The target is a bacterial transcriptional repressor with this sequence: MKMMTTAQLSDYLKAKGVRPSAQRIAILRYLMENPVHPTVEKIHEALVHDMPSLSLTTVYNTLNCLVAADCGVTMLTPDSRNAHFDFIEHPHAHTYCRSCGAIMDMELGGALSGDDCRGGFHVERVDVCYRGLCSDCYAKLN

The starting binder is a nanobody: DVQLVESGGGLVQPGGSLRLSCAASESAFGSGLVAWYRQGPGEQRELVAVIFSDGITMYADSVKGRFTISRDNAKNMVYLLMSNLRPEDTAVYYCNRMKGGPWGQGTQVTVSS

Residues are numbered sequentially along each chain, not by an antibody scheme. Nothing here has been measured at the bench: the structures and all changes in binding are computed predictions.

The site has three main parts: the target's methionine-rich N terminus, Met1 to Met4; a helix presenting Gln8, Asp11, Tyr12, Ala15 and Lys16; and a strand and loop running from Phe87 to Pro91. Target Met32, Glu33, Pro35 and Asp70 lie nearby. The binder's CDR2 covers the helix, CDR1 and CDR3 meet around target Glu89, and the framework touches the target's N terminus. Each candidate is made from the baseline, the best design so far, and compared with it.

Candidate 1 combines S31N, L33V and F52V. Binder Ser31 only grazes target Pro91. Leu33 rests against target Phe87 and Glu89, sharing a backbone hydrogen bond with the latter, and Phe52 lies against target Met4 and Tyr12. Carrying these edits, the binder is predicted to bind far worse than the baseline. No reliable pose emerges, so there are no new contacts to read. Shrinking two hydrophobic side chains may remove too much packing, but no single edit can be blamed.

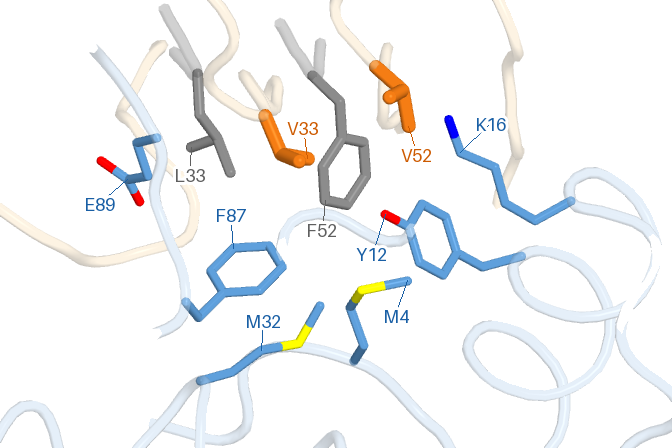
F52V and L33V near target Met4, Tyr12, Phe87 and Glu89, with old side chains gray, new ones orange and target residues blue. Only one of the repeated predictions is pictured each time, with dashes for its possible hydrogen bonds; the text goes by what most predictions agree on, which may be fewer bonds.

Candidate 2 makes L33E, S53A and R97L. Leu33 sits on target Phe87 and Glu89, Ser53 hydrogen-bonds to the Glu89 backbone, and Arg97 in CDR3 lies along target Glu89 and His90. Under this variant, interaction with the target is expected to be strongly disfavoured. The binder cannot be placed with confidence. A carboxylate next to target Glu89 could be repelled, and the other edits remove polar groups from the same neighbourhood.

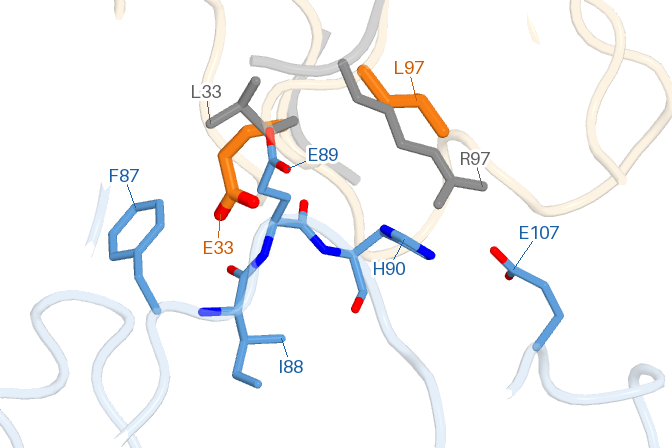
L33E and R97L, laid onto the earlier design's pose, near target Phe87, Glu89 and His90.

Candidate 3 pairs M58V with R97T. Met58 in CDR2 touches target Met4, Gln8 and Tyr12, while Arg97 touches target Glu89 and His90. Predicted affinity after these edits is improved, and this becomes the baseline. Val58 keeps the same partners, Thr97 hardly reaches Glu89, and framework Lys64 gains a salt bridge to target Asp11. Valine may fill the space with less flexibility to lose, although the two edits are not separated.

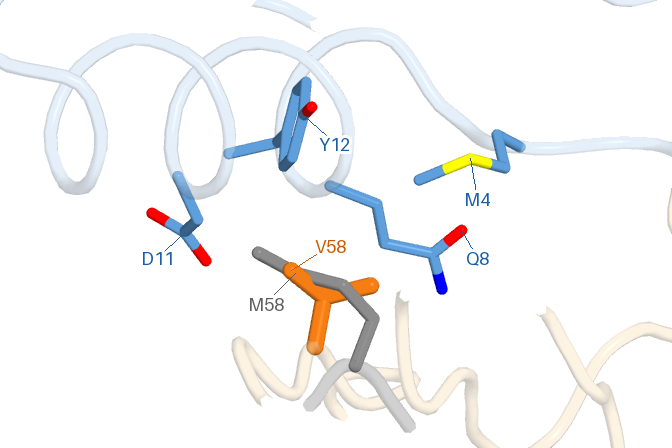
M58V beside target Met4, Gln8, Asp11 and Tyr12.

Candidate 4 makes F52D and G100Q. In this baseline Phe52 contacts target Met4, Tyr12, Met32 and Phe87, whereas Gly100 in CDR3 has no steady partner. Carrying both edits, the binder is predicted to bind much like the baseline, which stays. Asp52 touches and hydrogen-bonds to target Tyr12 and forms a salt bridge with target Lys16; Gln100 just brushes the target's N terminus. New polar bonds, including one from binder Gly32 to target Glu89, may offset the lost packing.

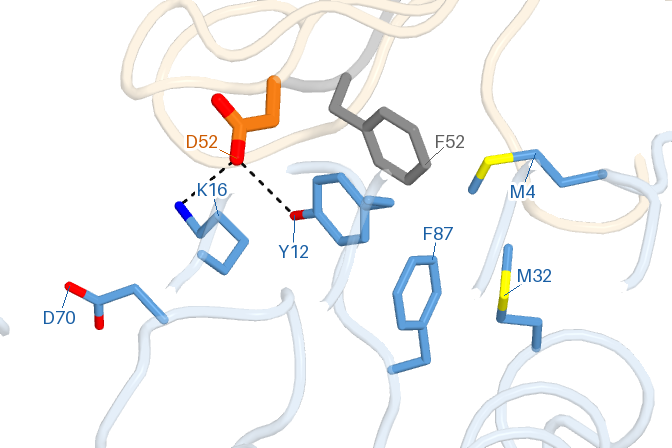
F52D among target Met4, Tyr12, Lys16, Met32 and Phe87.

Candidate 5 makes Y59H and K99I. The backbone of Tyr59 in CDR2 bonds to target Gln8. Lys99 in CDR3 touches target Pro35 and Glu89, forms a salt bridge with Asp86, and hydrogen-bonds to Phe87 and Glu89. Under this variant, the modelled interaction is strongly disfavoured. Ile99 keeps the packing but none of the polar bonds, and His59 scarcely meets Gln8. Lost polar bonds at either position could account for the drop.

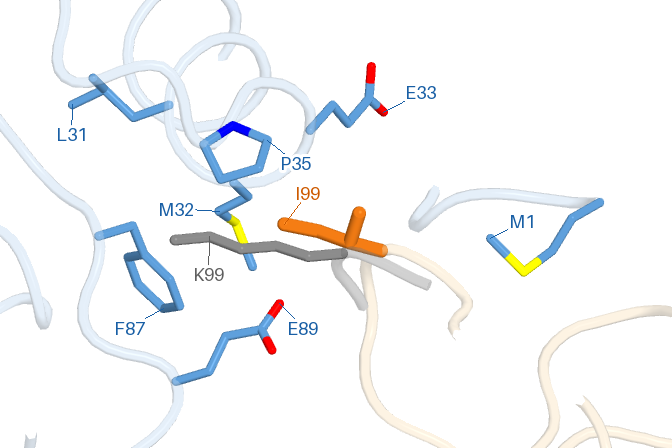
K99I near target Pro35, Phe87 and Glu89.

Candidate 6 combines V58N and T97A. Val58 sits against target Met4, Gln8 and Tyr12, and Thr97 makes only glancing contact with target Glu89. Computed affinity after these edits is greatly reduced, and no dependable pose is found. Putting a polar amide against a largely hydrophobic patch is a plausible cost, though the alanine may contribute.

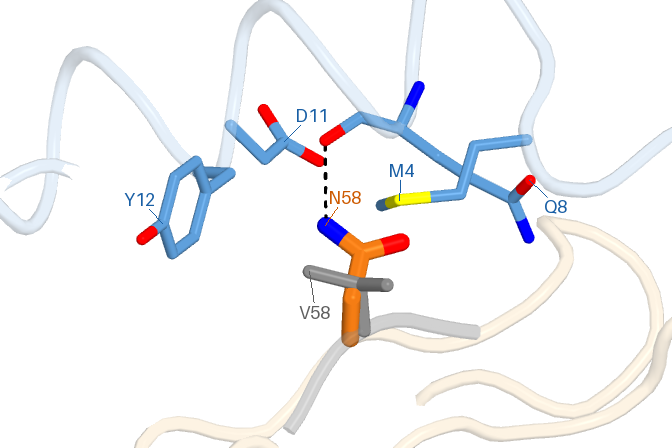
V58N beside target Met4, Gln8 and Tyr12.

Candidate 7 has one edit, S31H, at the CDR1 serine that grazes target Pro91. Carrying it, the binder is expected to bind like the baseline, and the edit is not kept. His31 finds no steady partner, which suggests that this peripheral position contributes little.

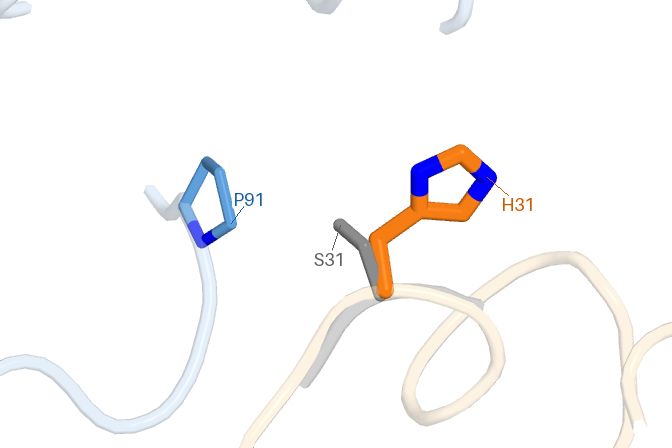
S31H near target Pro91.

Candidate 8 makes L33H, S53R and V58F. Leu33 lies on target Phe87 and Glu89, Ser53 now only skims Glu89, and Val58 meets target Met4, Gln8 and Tyr12. Under this variant, interaction is predicted to be disfavoured. His33 preserves the leucine's contacts, Arg53 forms a salt bridge with target Asp70, and Phe58 extends to target Asp11. However, binder Phe52 loses target Met32 and Phe87, and binder Ile56 loses Lys16. The bulkier residues may gain their contacts by displacing their neighbours.

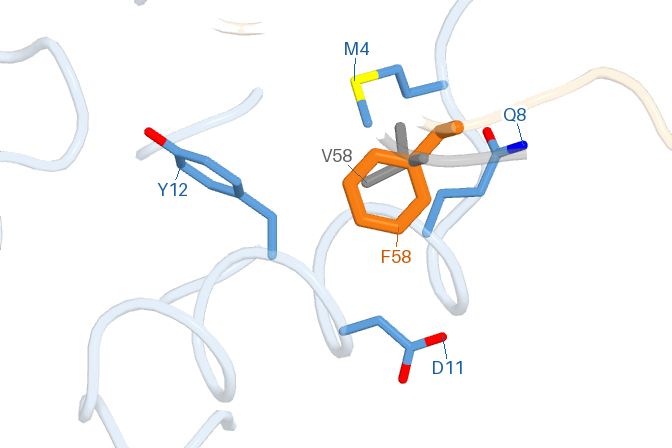
V58F beside target Met4, Gln8, Asp11 and Tyr12.

Candidate 9 combines I56V, T97R and M98Y. Ile56 in CDR2 contacts target Tyr12, Ala15 and Lys16, and Thr97 grazes target Glu89. Met98 in CDR3 touches target Met4 and bonds through its backbone to Glu89. Modelled affinity after these edits is improved, and all three enter the baseline. Tyr98 spreads across target Met3, Met4 and Met32 and adds a hydrogen bond to the Met4 backbone. Val56 keeps Tyr12 and Ala15, and the restored Arg97 meets target His90. Methionines pack well around aromatic rings, so the tyrosine is a plausible contributor. The combination gains even though binder Lys99 loses its bonds to target Asp86 and Phe87.

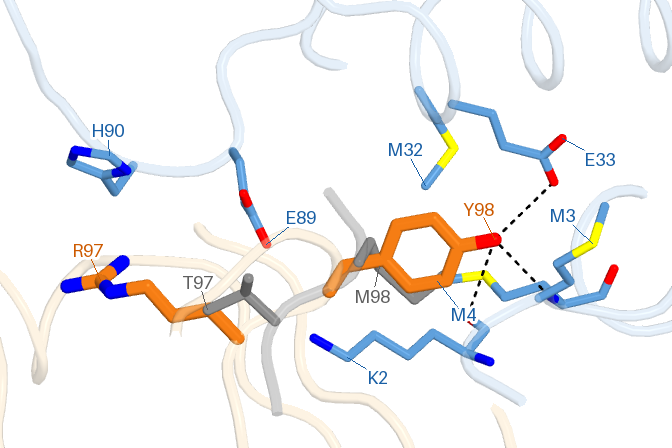
M98Y and T97R near target Met3, Met4, Met32, Glu89 and His90.

Candidate 10 makes G32P, L33I and F52L. Gly32 in CDR1 skims target Glu89 to Pro91, Leu33 rests on target Phe87 and Glu89, and Phe52 spans target Met4, Tyr12, Met32 and Phe87. Carrying these edits, the binder is predicted to bind worse than the baseline. Pro32 remains marginal and Ile33 keeps the old contacts, but Leu52 reaches only Tyr12. Binder Tyr98 and Lys99 also lose their backbone bonds to Glu89. These losses apparently outweigh new packing by binder Phe29.

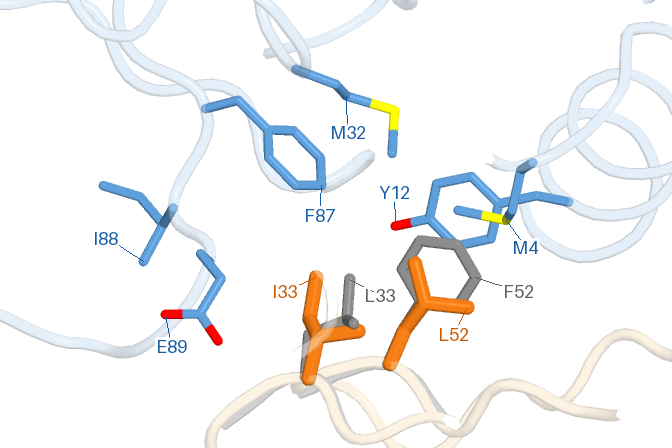
L33I and F52L among target Met4, Tyr12, Met32, Phe87 and Glu89.

Candidate 11 is F52Y alone, adding a hydroxyl to the ring that lies among target Met4, Tyr12, Met32 and Phe87. Under this variant, the computed interaction is strongly disfavoured. There is no trustworthy pose to show why. The pocket may offer neither room nor a hydrogen-bond partner at the ring's tip, whereas the much shorter aspartate could find polar partners.

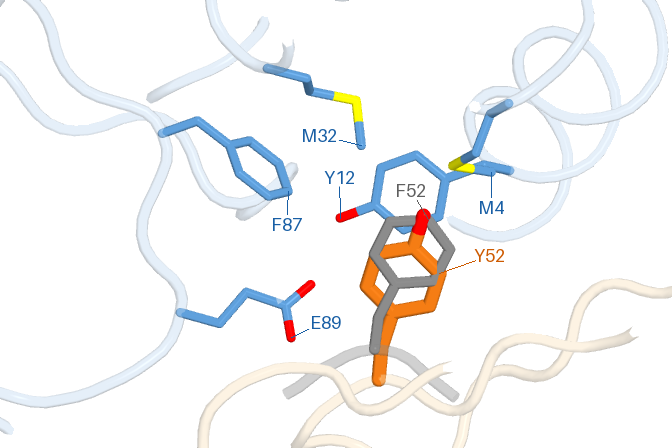
F52Y among target Met4, Tyr12, Met32 and Phe87.

Candidate 12 is Y98V. Tyr98 covers target Met3, Met4 and Met32 and hydrogen-bonds to Met4 and Glu89. Predicted affinity after this edit is greatly reduced. Val98 makes only faint contact with Met32 and Glu89, and binder Asp54 loses a hydrogen bond to target Tyr12. This single edit shows that position 98 matters, probably because it takes a long side chain to reach the methionines.

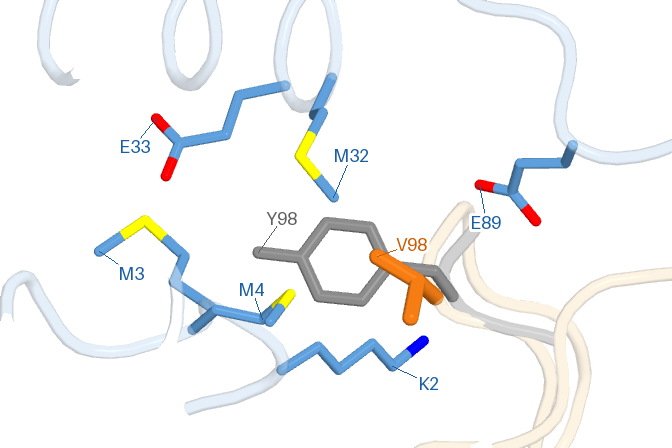
Y98V near target Met3, Met4, Met32 and Glu89.

Candidate 13 combines F52Y, Y98F and K99L. Phe52 occupies its pocket beside target Tyr12, Tyr98 covers the target methionines, and Lys99 touches target Glu33 while its backbone bonds to Glu89. Carrying these edits, the binder is expected to bind far worse than the baseline, and its placement is uncertain. F52Y alone has a similar effect, so we learn little about the other two edits.

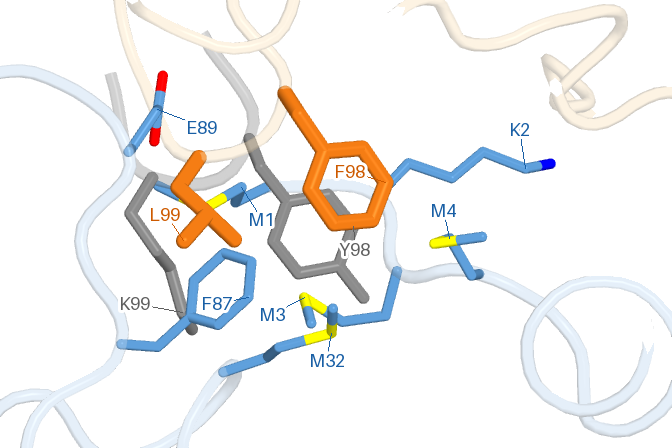
Y98F and K99L near target Met3, Met4, Met32 and Glu89.

Candidate 14 is D54N. Asp54 in CDR2 hydrogen-bonds to target Tyr12 and lies against target Lys16 in a salt bridge. Under this variant, interaction is predicted to be favoured, and it becomes the baseline. Asn54 keeps the Tyr12 bond and trades the salt bridge for a hydrogen bond to the backbone of target Asp70, while binder Val56 gains contact with Lys16. The likely reason is that an amide can donate a hydrogen bond and costs less to desolvate than a carboxylate.

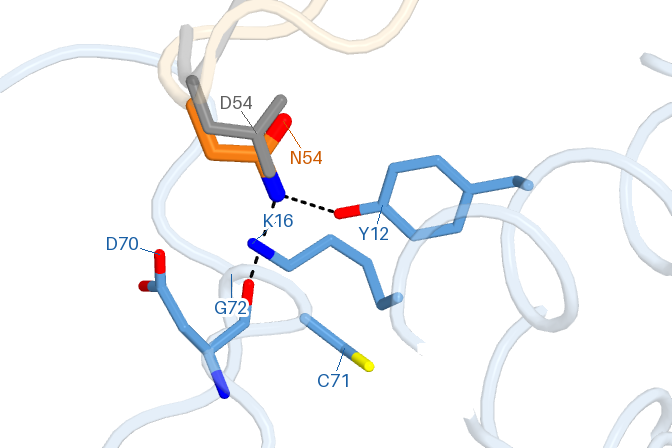
D54N beside target Tyr12, Lys16 and Asp70.

Candidate 15 makes A28S and L33G in CDR1. Ala28 brushes target His90 and Pro91, and Leu33 lies against target Phe87 and Glu89. Computed affinity after these edits is reduced. Ser28 has no steady partner, and Gly33 retains a backbone bond to Glu89 but no packing. Binder Ser53 gains bonds to Glu89, while framework Tyr37 and Leu47 lose contacts with the target's N terminus. Removing the leucine side chain probably changes how the binder sits.

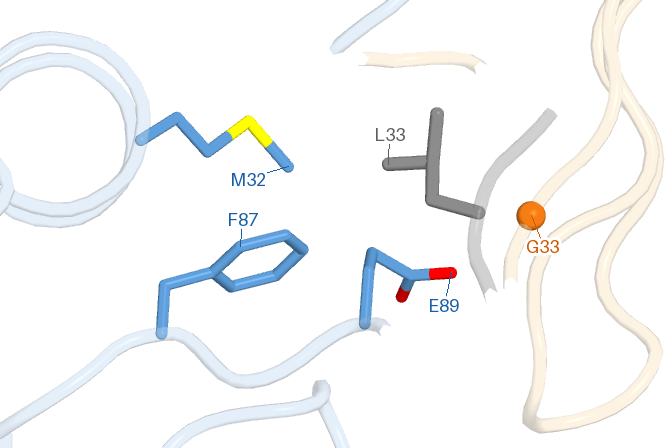
L33G near target Met32, Phe87 and Glu89.

Candidate 16 is V56I, which restores the starting residue where valine touches target Tyr12, Ala15 and Lys16. Carrying it, the binder is predicted to bind worse than the baseline. Ile56 has the same partners, so the contacts do not explain the difference.

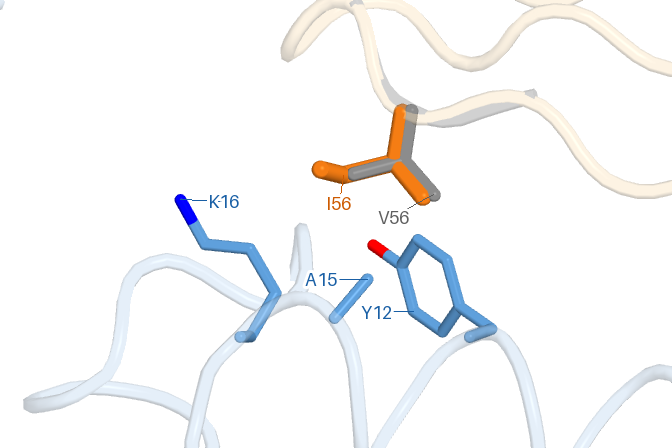
V56I against target Tyr12, Ala15 and Lys16.

Candidate 17 is K99S. Lys99 now rests on target Pro35 and Glu89, with a backbone bond to the latter. Under this variant, the modelled interaction is essentially unaffected, and the baseline stays. Ser99 gives up the packing, keeps the backbone bond and adds a side-chain hydrogen bond to Glu89. In this setting, polar bonding seems to matter more than positive charge.

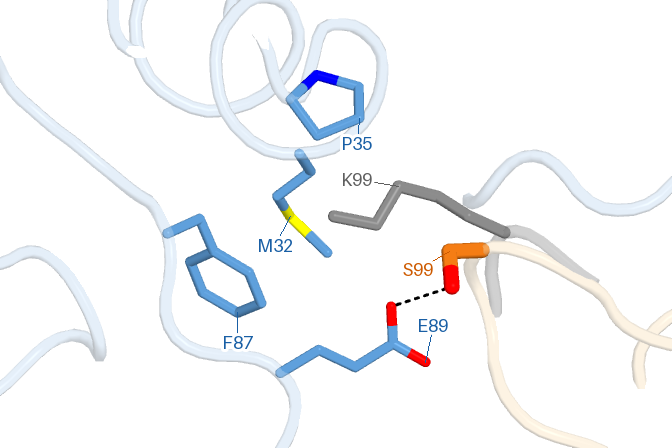
K99S near target Pro35, Phe87 and Glu89.

The best design is candidate 14, which differs from the start by D54N, I56V, M58V and M98Y. It has a confidently modelled interface and is predicted to bind far better than the starting nanobody. Its sequence is: DVQLVESGGGLVQPGGSLRLSCAASESAFGSGLVAWYRQGPGEQRELVAVIFSNGVTVYADSVKGRFTISRDNAKNMVYLLMSNLRPEDTAVYYCNRYKGGPWGQGTQVTVSS

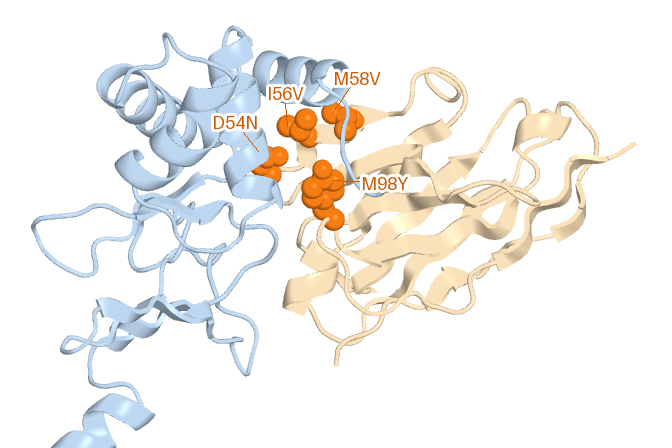
The final complex, with the target pale blue, the binder pale orange and side chains that differ from the start as orange spheres.

The predictions favour a binder with two aromatic anchors: Phe52 among target Met4, Tyr12, Met32 and Phe87, and Tyr98 across the target's methionines, hydrogen-bonded to its N-terminal backbone. Along the target helix they favour compact valines at binder positions 56 and 58, with the clearer evidence at 56, and a neutral amide at 54. Around target Glu89 they favour keeping Leu33 and the backbone hydrogen bonds from binder positions 33, 98 and 99. Position 99 accepts lysine or serine, and position 31 serine or histidine.

The clearest things to avoid in the binder are tyrosine at 52, valine at 98 and, less severely, isoleucine at 56. Smaller aliphatic residues at 52, replacements for Leu33, asparagine or phenylalanine at 58, and aliphatic residues at 99 also accompany weaker predicted binding, but they appear only in combinations and so are less certain warnings.